Engineer: What is the target?

Analyst: A tetratricopeptide repeat-containing protein from Thiohalomonas denitrificans. Our binder is a nanobody. All structures and binding outcomes here are computed, not measured.

Engineer: Here are the sequences, numbered sequentially along each chain.

Target: MIKPVRRAVFFGLILASLVSGCAMQPPTPATTPQNPAVAELLAAASAETSAGRFPQAIAVLERALRIEPRNPLLWQELARVYLQRGDYRQAEQMAARSNSWVGSNRSLLAENWRIIGAAREQRGDPTGARAAFERAAQLEHL

Starting nanobody: QVQLQESGGGLVQPGGSLRLSCAASGTIISKLVLGWYRQAPGKERELVASITGSGRTNYAESVEGRFTISRDNVKNTLYLQMNSLKPEDTAMYYCRDFLRNSWGQGTQVTVSS

Co-folded model of the target and the binder:
Amino acid sequence: MIKPVRRAVFFGLILASLVSGCAMQPPTPATTPQNPAVAELLAAASAETSAGRFPQAIAVLERALRIEPRNPLLWQELARVYLQRGDYRQAEQMAARSNSWVGSNRSLLAENWRIIGAAREQRGDPTGARAAFERAAQLEHL
Amino acid sequence: QVQLQESGGGLVQPGGSLRLSCAASGTIISKLVLGWYRQAPGKERELVASITGSGRTNYAESVEGRFTISRDNVKNTLYLQMNSLKPEDTAMYYCRDFLRNSWGQGTQVTVSS
């Protein structure tokens, strides 16, 4: 039976993983789209946003999110589009959704908290805005 | 990165007008969410007016109808037109980029009674 030798190789790899297991974290989700079609849609949404065509940018990002619903970059870009339109509640919600998928990427987390802070300021919540901007500053410094 | 430079402050009589400018560099101003803040002596900074990339504006109640925020995308400059100035408008005025949390150095406005 030759299959047991290959299972021993897998046990070796498992043991290496177990040695690191308590200190090992799952890989941080990639911030770059995994699907080439999503990468093209993100670029198109950025172009629509730069042209000031916010409804079109939203539609493109929603298509991308149907393909990669857990990509924090797509949620963050959607939050930026809502913020630029003045849809501050939606902007805050989309940035919070991005945070739920970001993992430990401090740069993306800080950017999401700045979007949240801007949205709160515009909605007349200066205390909540200050708290969000402080959170972003902490993430950028540590 | 984004750099902001205020100008146009000064001494003015009650009822007078001033136009503040905030020149932006390092990015295109139409991509920014921008605001004017002010800080009177002994007080916290407060939002005076803001403008989004789409041109949506917001004003503090104390200045609504007297102040107008605008931008010139060709000059890459934010403006605050301040009319019917009152002694209560005396403050250091700052422009801010919300998304990068960047501030200008400030320009003093003094309305002397």
């Amino acid at each position: 039976m030759i299959k047991p030798v290959r299972r021993a190789v897998f046990f070796g790899l498992i043991l290496a993983s177990l040695v690191s297991g308590c200190a090992m974290q799952p890989p941080t989700p990639a911030t770059t789209p995994q699907n080439p079609a999503v990468a093209e849609l993100l670029a198109a949404a950025s172009a629509e946003t730069s042209a000031g065509r916010f409804p079109q940018a939203i539609a493109v990002l929603e298509r991308a999110l149907r393909i990669e619903p857990r990509n924090p970059l797509l949620w963050q870009e959607l939050a930026r589009v809502y913020l630029q339109r003045g849809d501050y509640r939606q902007a805050e919600q989309m940035a919070a959704r991005s945070n739920s998928w970001v993992g430990s990427n401090r740069s993306l987390l800080a950017e999401n908290w700045r979007i949240i802070g801007a949205a709160r300021e515009q909605r007349g919540d200066p205390t909540g805005a200050r708290a969000a901007f402080e959170r972003a500053a902490q993430l950028e410094h540590l | 990165q984004v750099q902001l430079q205020e100008s146009g402050g000064g001494l003015v009589q009650p009822g007078g007008s001033l136009r503040l400018s905030c020149a932006a560099s390092g990015t295109i101003i139409s991509k920014l969410v921008l605001g004017w803040y002010r800080q009177a002596p002994g007080k916290e900074r407060e939002l005076v007016a803001s403008i989004t990339g789409s041109g949506r504006t917001n004003y503090a109640e104390s200045v609504e109808g007297r102040f107008t925020i605008s931008r010139d995308n060709v000059k890459n400059t934010l403006y605050l037109q301040m009319n019917s100035l009152k002694p209560e408008d005396t403050a250091m005025y700052y422009c801010r980029d919300f998304l990068r949390n960047s501030w200008g150095q400030g320009t003093q406005v003094t309305v002397s009674s």

Where is the site?

Analyst: On a mostly helical surface including the target's L83, Q84, Y88, I115, E121, Q122 and F133.

Engineer: In the model, does L99F in CDR3 tighten or loosen the complex?

Analyst: It loosens it greatly. The binder's L99 packs against target L83 and I115, and its backbone hydrogen-bonds to target R114. Phenylalanine yields no reliable pose, perhaps because the ring is too bulky.

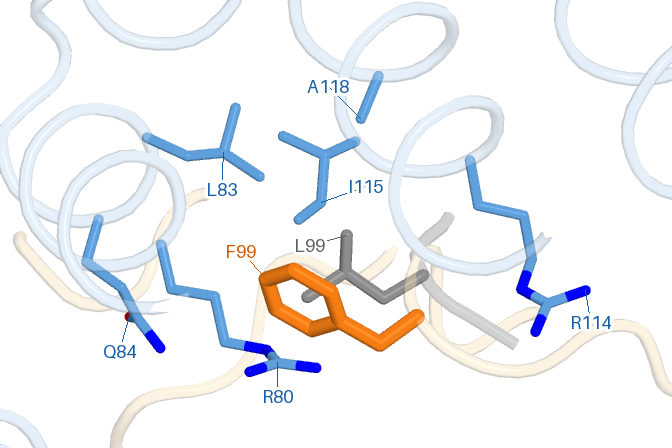
L99F near target L83, R114 and I115, with the old side chain gray, the new orange and target residues blue. Throughout, dashed lines are the polar contacts of just the one model drawn; the text counts only contacts that most of the models share.

Engineer: If we make F98M in CDR3, do we lose predicted affinity?

Analyst: No, we gain it, so F98M joins the parent sequence. Both side chains rest against target A118, but flexible methionine may let its neighbors settle. Binder L47 now contacts target E121, binder R96 forms a salt bridge with that glutamate, and binder N58 hydrogen-bonds to target Y88.

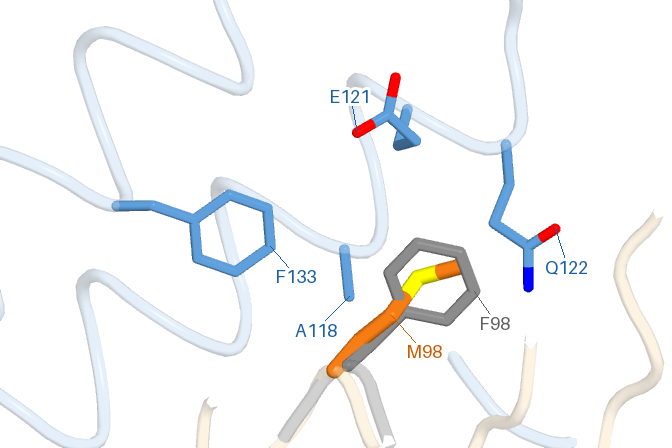
F98M with target A118, E121 and F133.

Engineer: Good or bad for predicted binding: R96K in CDR3?

Analyst: Very bad. Arginine pairs with target E121 and lies against F133, while lysine gives no dependable pose. The charge is unchanged, so arginine's reach and flat guanidinium group probably matter.

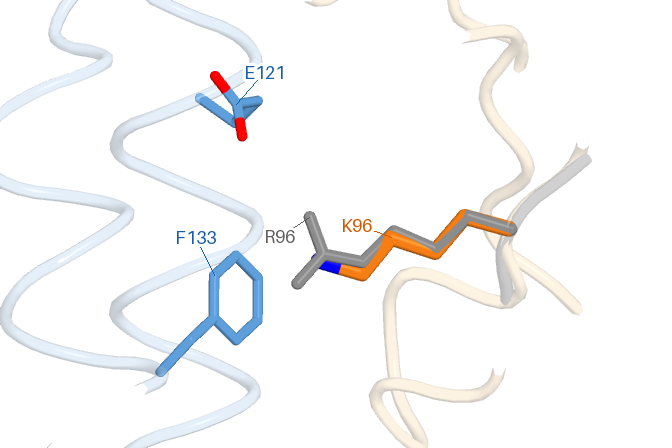
R96K laid onto the parent's pose, with target E121 and F133.

Engineer: Consider T52I in CDR2. Does it raise, lower or preserve modelled binding?

Analyst: It raises it, and we keep it. Threonine hydrogen-bonds to the backbone of target Q84. Isoleucine gives up that bond but nestles against target Q84, Y88 and Q122. The extra packing apparently also outweighs losing binder N58's bond to Y88.

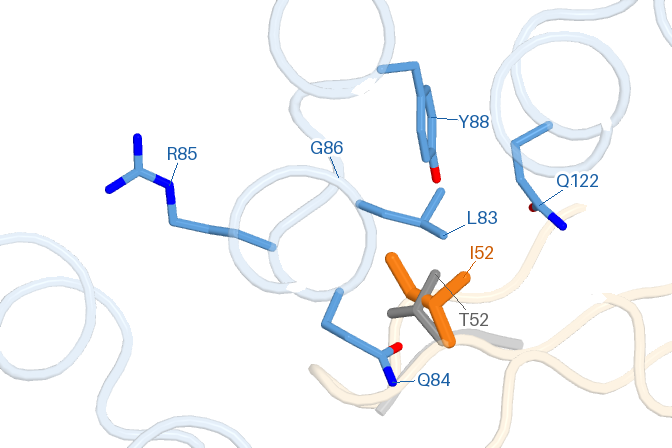
T52I among target Q84, Y88 and Q122.

Engineer: Does L99Q tighten or loosen the predicted complex?

Analyst: It loosens it sharply. Glutamine keeps the backbone bond to target R114 and adds a hydrogen bond to Q84, but abandons L83 and I115. Binder I52 also loses contact with target Q84 and Q122. One polar bond seems a poor substitute for hydrophobic packing.

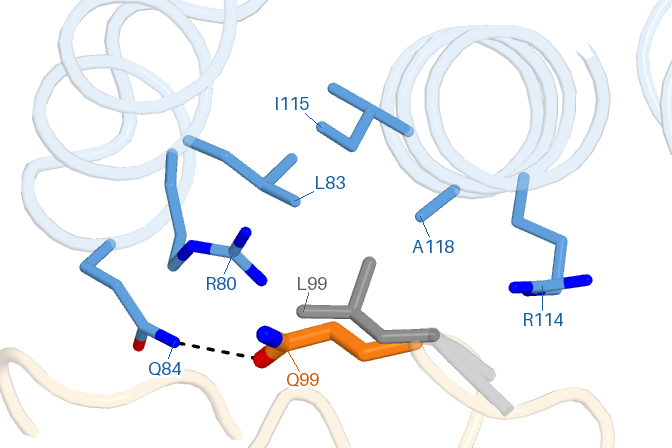
L99Q with target L83, Q84 and I115.

Engineer: Would L99I cost us predicted affinity?

Analyst: Yes, a great deal. Isoleucine retains target I115 and the R114 bond but misses L83. The pose shifts, breaking binder Y37's hydrogen bond to target E121 and binder E44's salt bridge to target R130. Hydrophobicity alone appears insufficient, since branching nearer the backbone changes the fit.

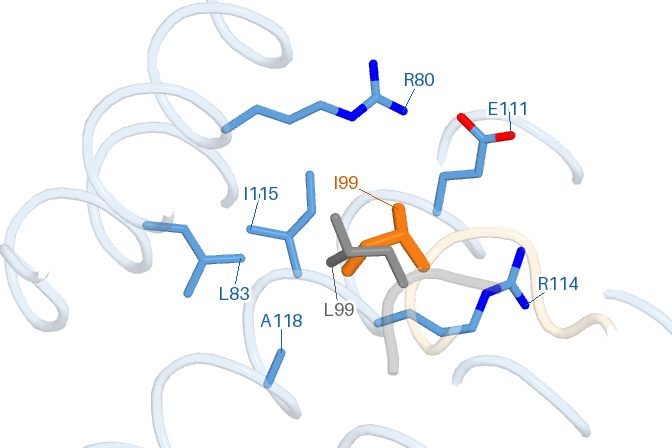
L99I with target L83, R114 and I115.

Engineer: Is S54Q in CDR2 good or bad for computed binding?

Analyst: Very bad. Serine sits against target F54 and hydrogen-bonds to Q84's backbone through both its hydroxyl and its own backbone. Glutamine, probably too long for that arrangement, bonds to target G52 instead. Binder K31 and R56 also lose their bonds to target Q84 and G86, respectively.

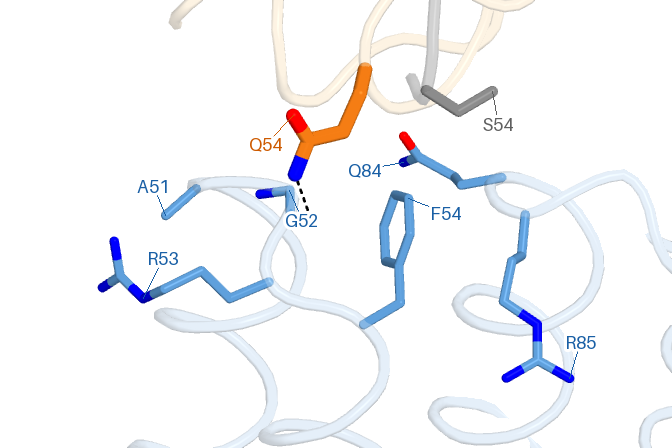
S54Q with target G52, F54 and Q84.

Engineer: Consider R100S in CDR3. What happens to predicted binding?

Analyst: It rises, and the mutation is carried forward. Either residue only grazes target R114, so contacts don't explain the gain. Removing a positive charge near that arginine may ease repulsion.

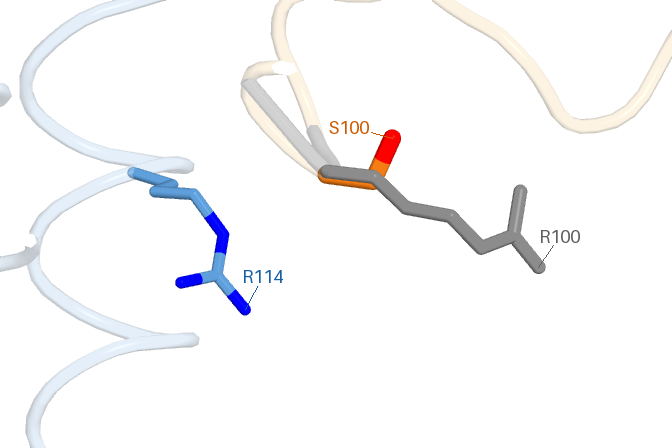
R100S beside target R114.

Engineer: In the model, is the complex tighter or looser with L99N?

Analyst: Much looser. Asparagine preserves the backbone bond to target R114 but, short and polar, leaves L83 and I115 without leucine's packing. Binder V33 gains contact with target Q122, while binder G53 loses its bond to target Q84.

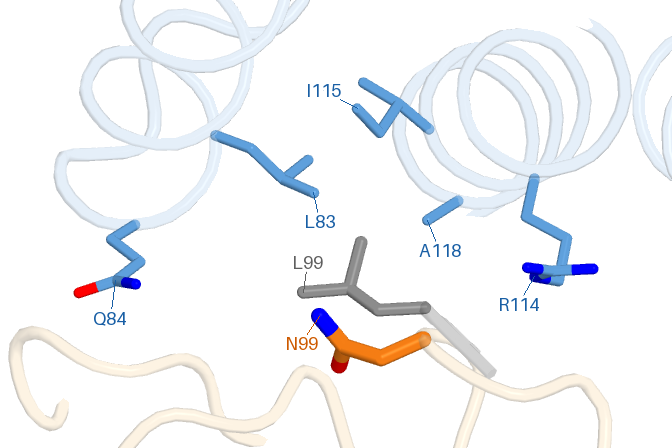
L99N with target L83, R114 and I115.

Engineer: If we make I52L, does predicted affinity fall?

Analyst: Yes, steeply. Isoleucine contacts target Y88 and Q122, whereas leucine ends up against F133 in a shifted pose. Binder K31 and S54 lose their backbone bonds to target Q84. Isoleucine's shape presumably helps seat the loop.

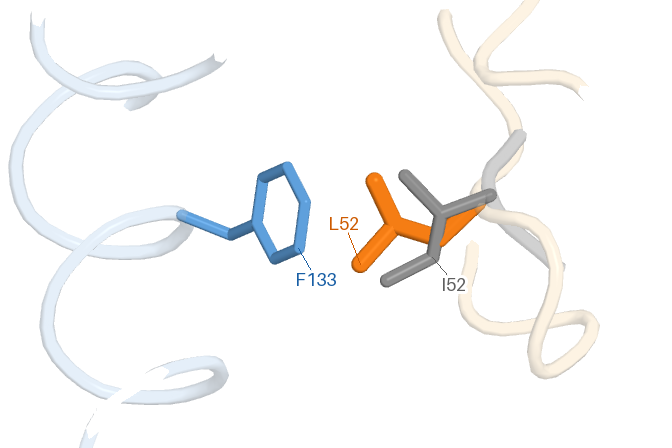
I52L with target F133, the old binder laid onto the new pose.

Engineer: Good or bad in the model: reverting with I52T?

Analyst: Bad for binding. Threonine regains its bond to target Q84's backbone and touches Q84 and Y88, but loses Q122. This supports the idea that fuller packing is worth more here than the hydrogen bond.

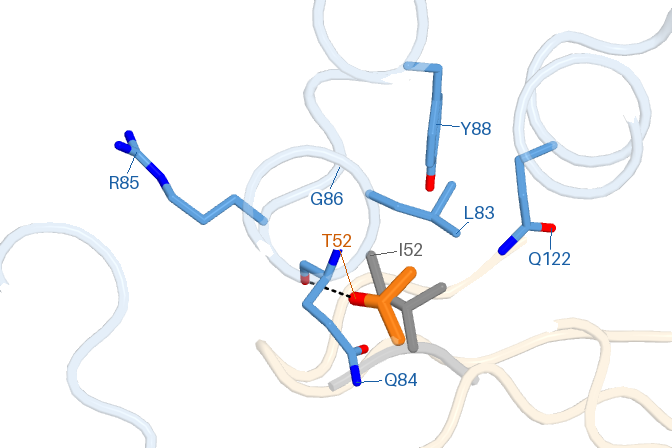
I52T among target Q84, Y88 and Q122.

Engineer: Does N101D in CDR3 raise, lower or preserve expected binding?

Analyst: It raises it, so this design becomes the parent sequence. Asparagine merely brushes target R114, and aspartate brushes R114 and F133. No firm contact explains the gain, though a negative charge may complement the arginine.

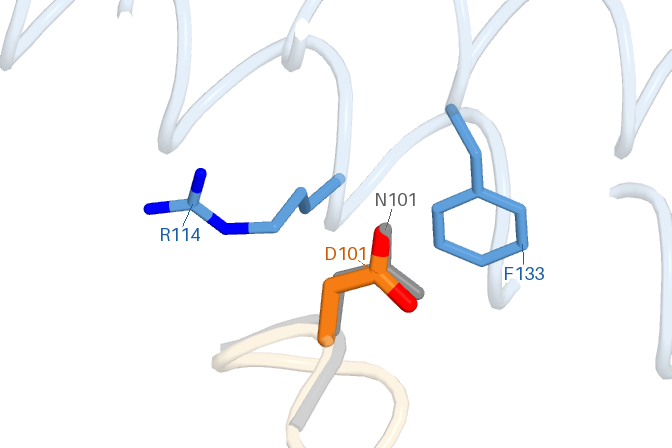
N101D near target R114 and F133.

Engineer: Does R56M in CDR2 tighten or loosen the modelled complex?

Analyst: It loosens it considerably. Arginine only skims target R85, G86 and Y88, and methionine finds no stable partner. The pose moves, separating binder E44 from target R130 and binder L47 from target E121. Arginine's faint contacts don't account for so large an effect.

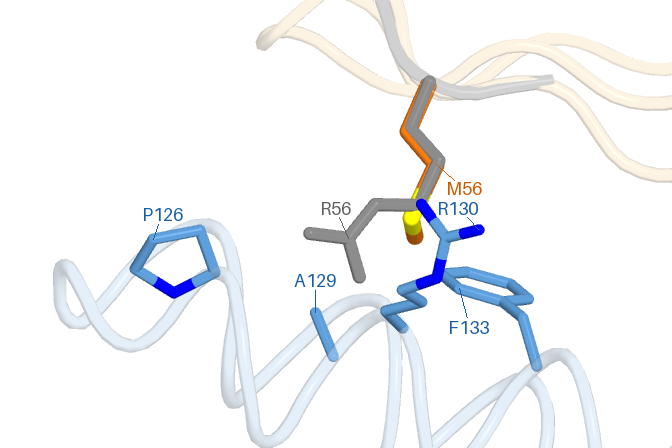
R56M with target R130 and F133, the old binder laid onto the new pose.

Engineer: Do we lose predicted affinity with I52S?

Analyst: Yes, heavily. Serine bonds to target Q84's backbone, as threonine does, but forfeits isoleucine's packing against Q84 and Y88. Binder R56 gains contact with target G86, yet serine is probably too small to fill the space.

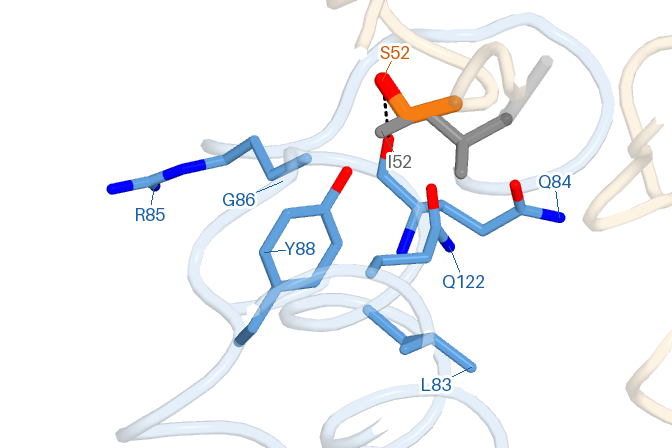
I52S with target Q84, G86 and Y88.

Engineer: Good or bad for predicted binding: D101M?

Analyst: Very bad. Methionine presses against target R114, F133 and A137, where aspartate hardly touches anything, while binder K31 loses contact with target S50. Losing the charge or adding bulk could be responsible.

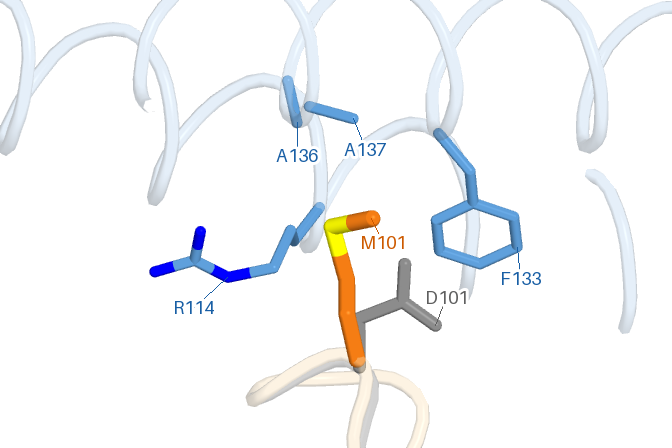
D101M with target R114, F133 and A137.

Engineer: Which design is best overall?

Analyst: T52I+F98M+R100S+N101D, which has a confidently modelled interface and is predicted to bind far better than the start.

Its sequence: QVQLQESGGGLVQPGGSLRLSCAASGTIISKLVLGWYRQAPGKERELVASIIGSGRTNYAESVEGRFTISRDNVKNTLYLQMNSLKPEDTAMYYCRDMLSDSWGQGTQVTVSS

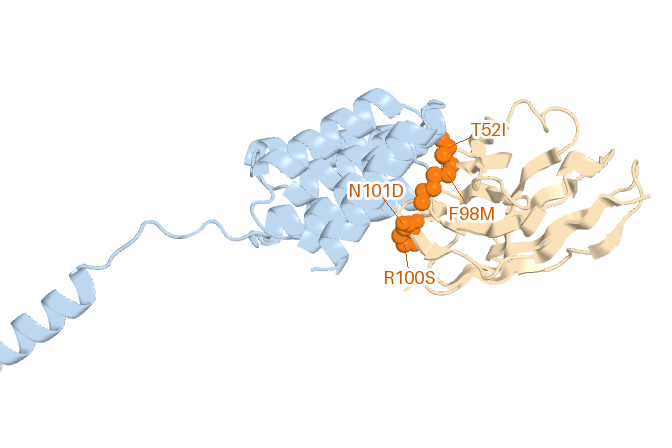
The final complex, with the target pale blue, the binder pale orange and mutated side chains as orange spheres.

Engineer: What does this target want from a binder?

Analyst: The predictions favor closely fitted side chains. In CDR3, that means leucine at 99 against target L83 and I115, methionine at 98 over A118, E121 and F133, and arginine at 96 against F133. In CDR2, they favor isoleucine at 52 against target Q84 and Y88, a small serine at 54 bonding to Q84, and arginine at 56. Near target R114, they prefer serine at 100 and aspartate at 101.

They argue against polar or bulky replacements at 99, small polar residues at 52, and methionine at 56 or 101. Even the conservative swaps L99I, I52L and R96K are predicted to be costly.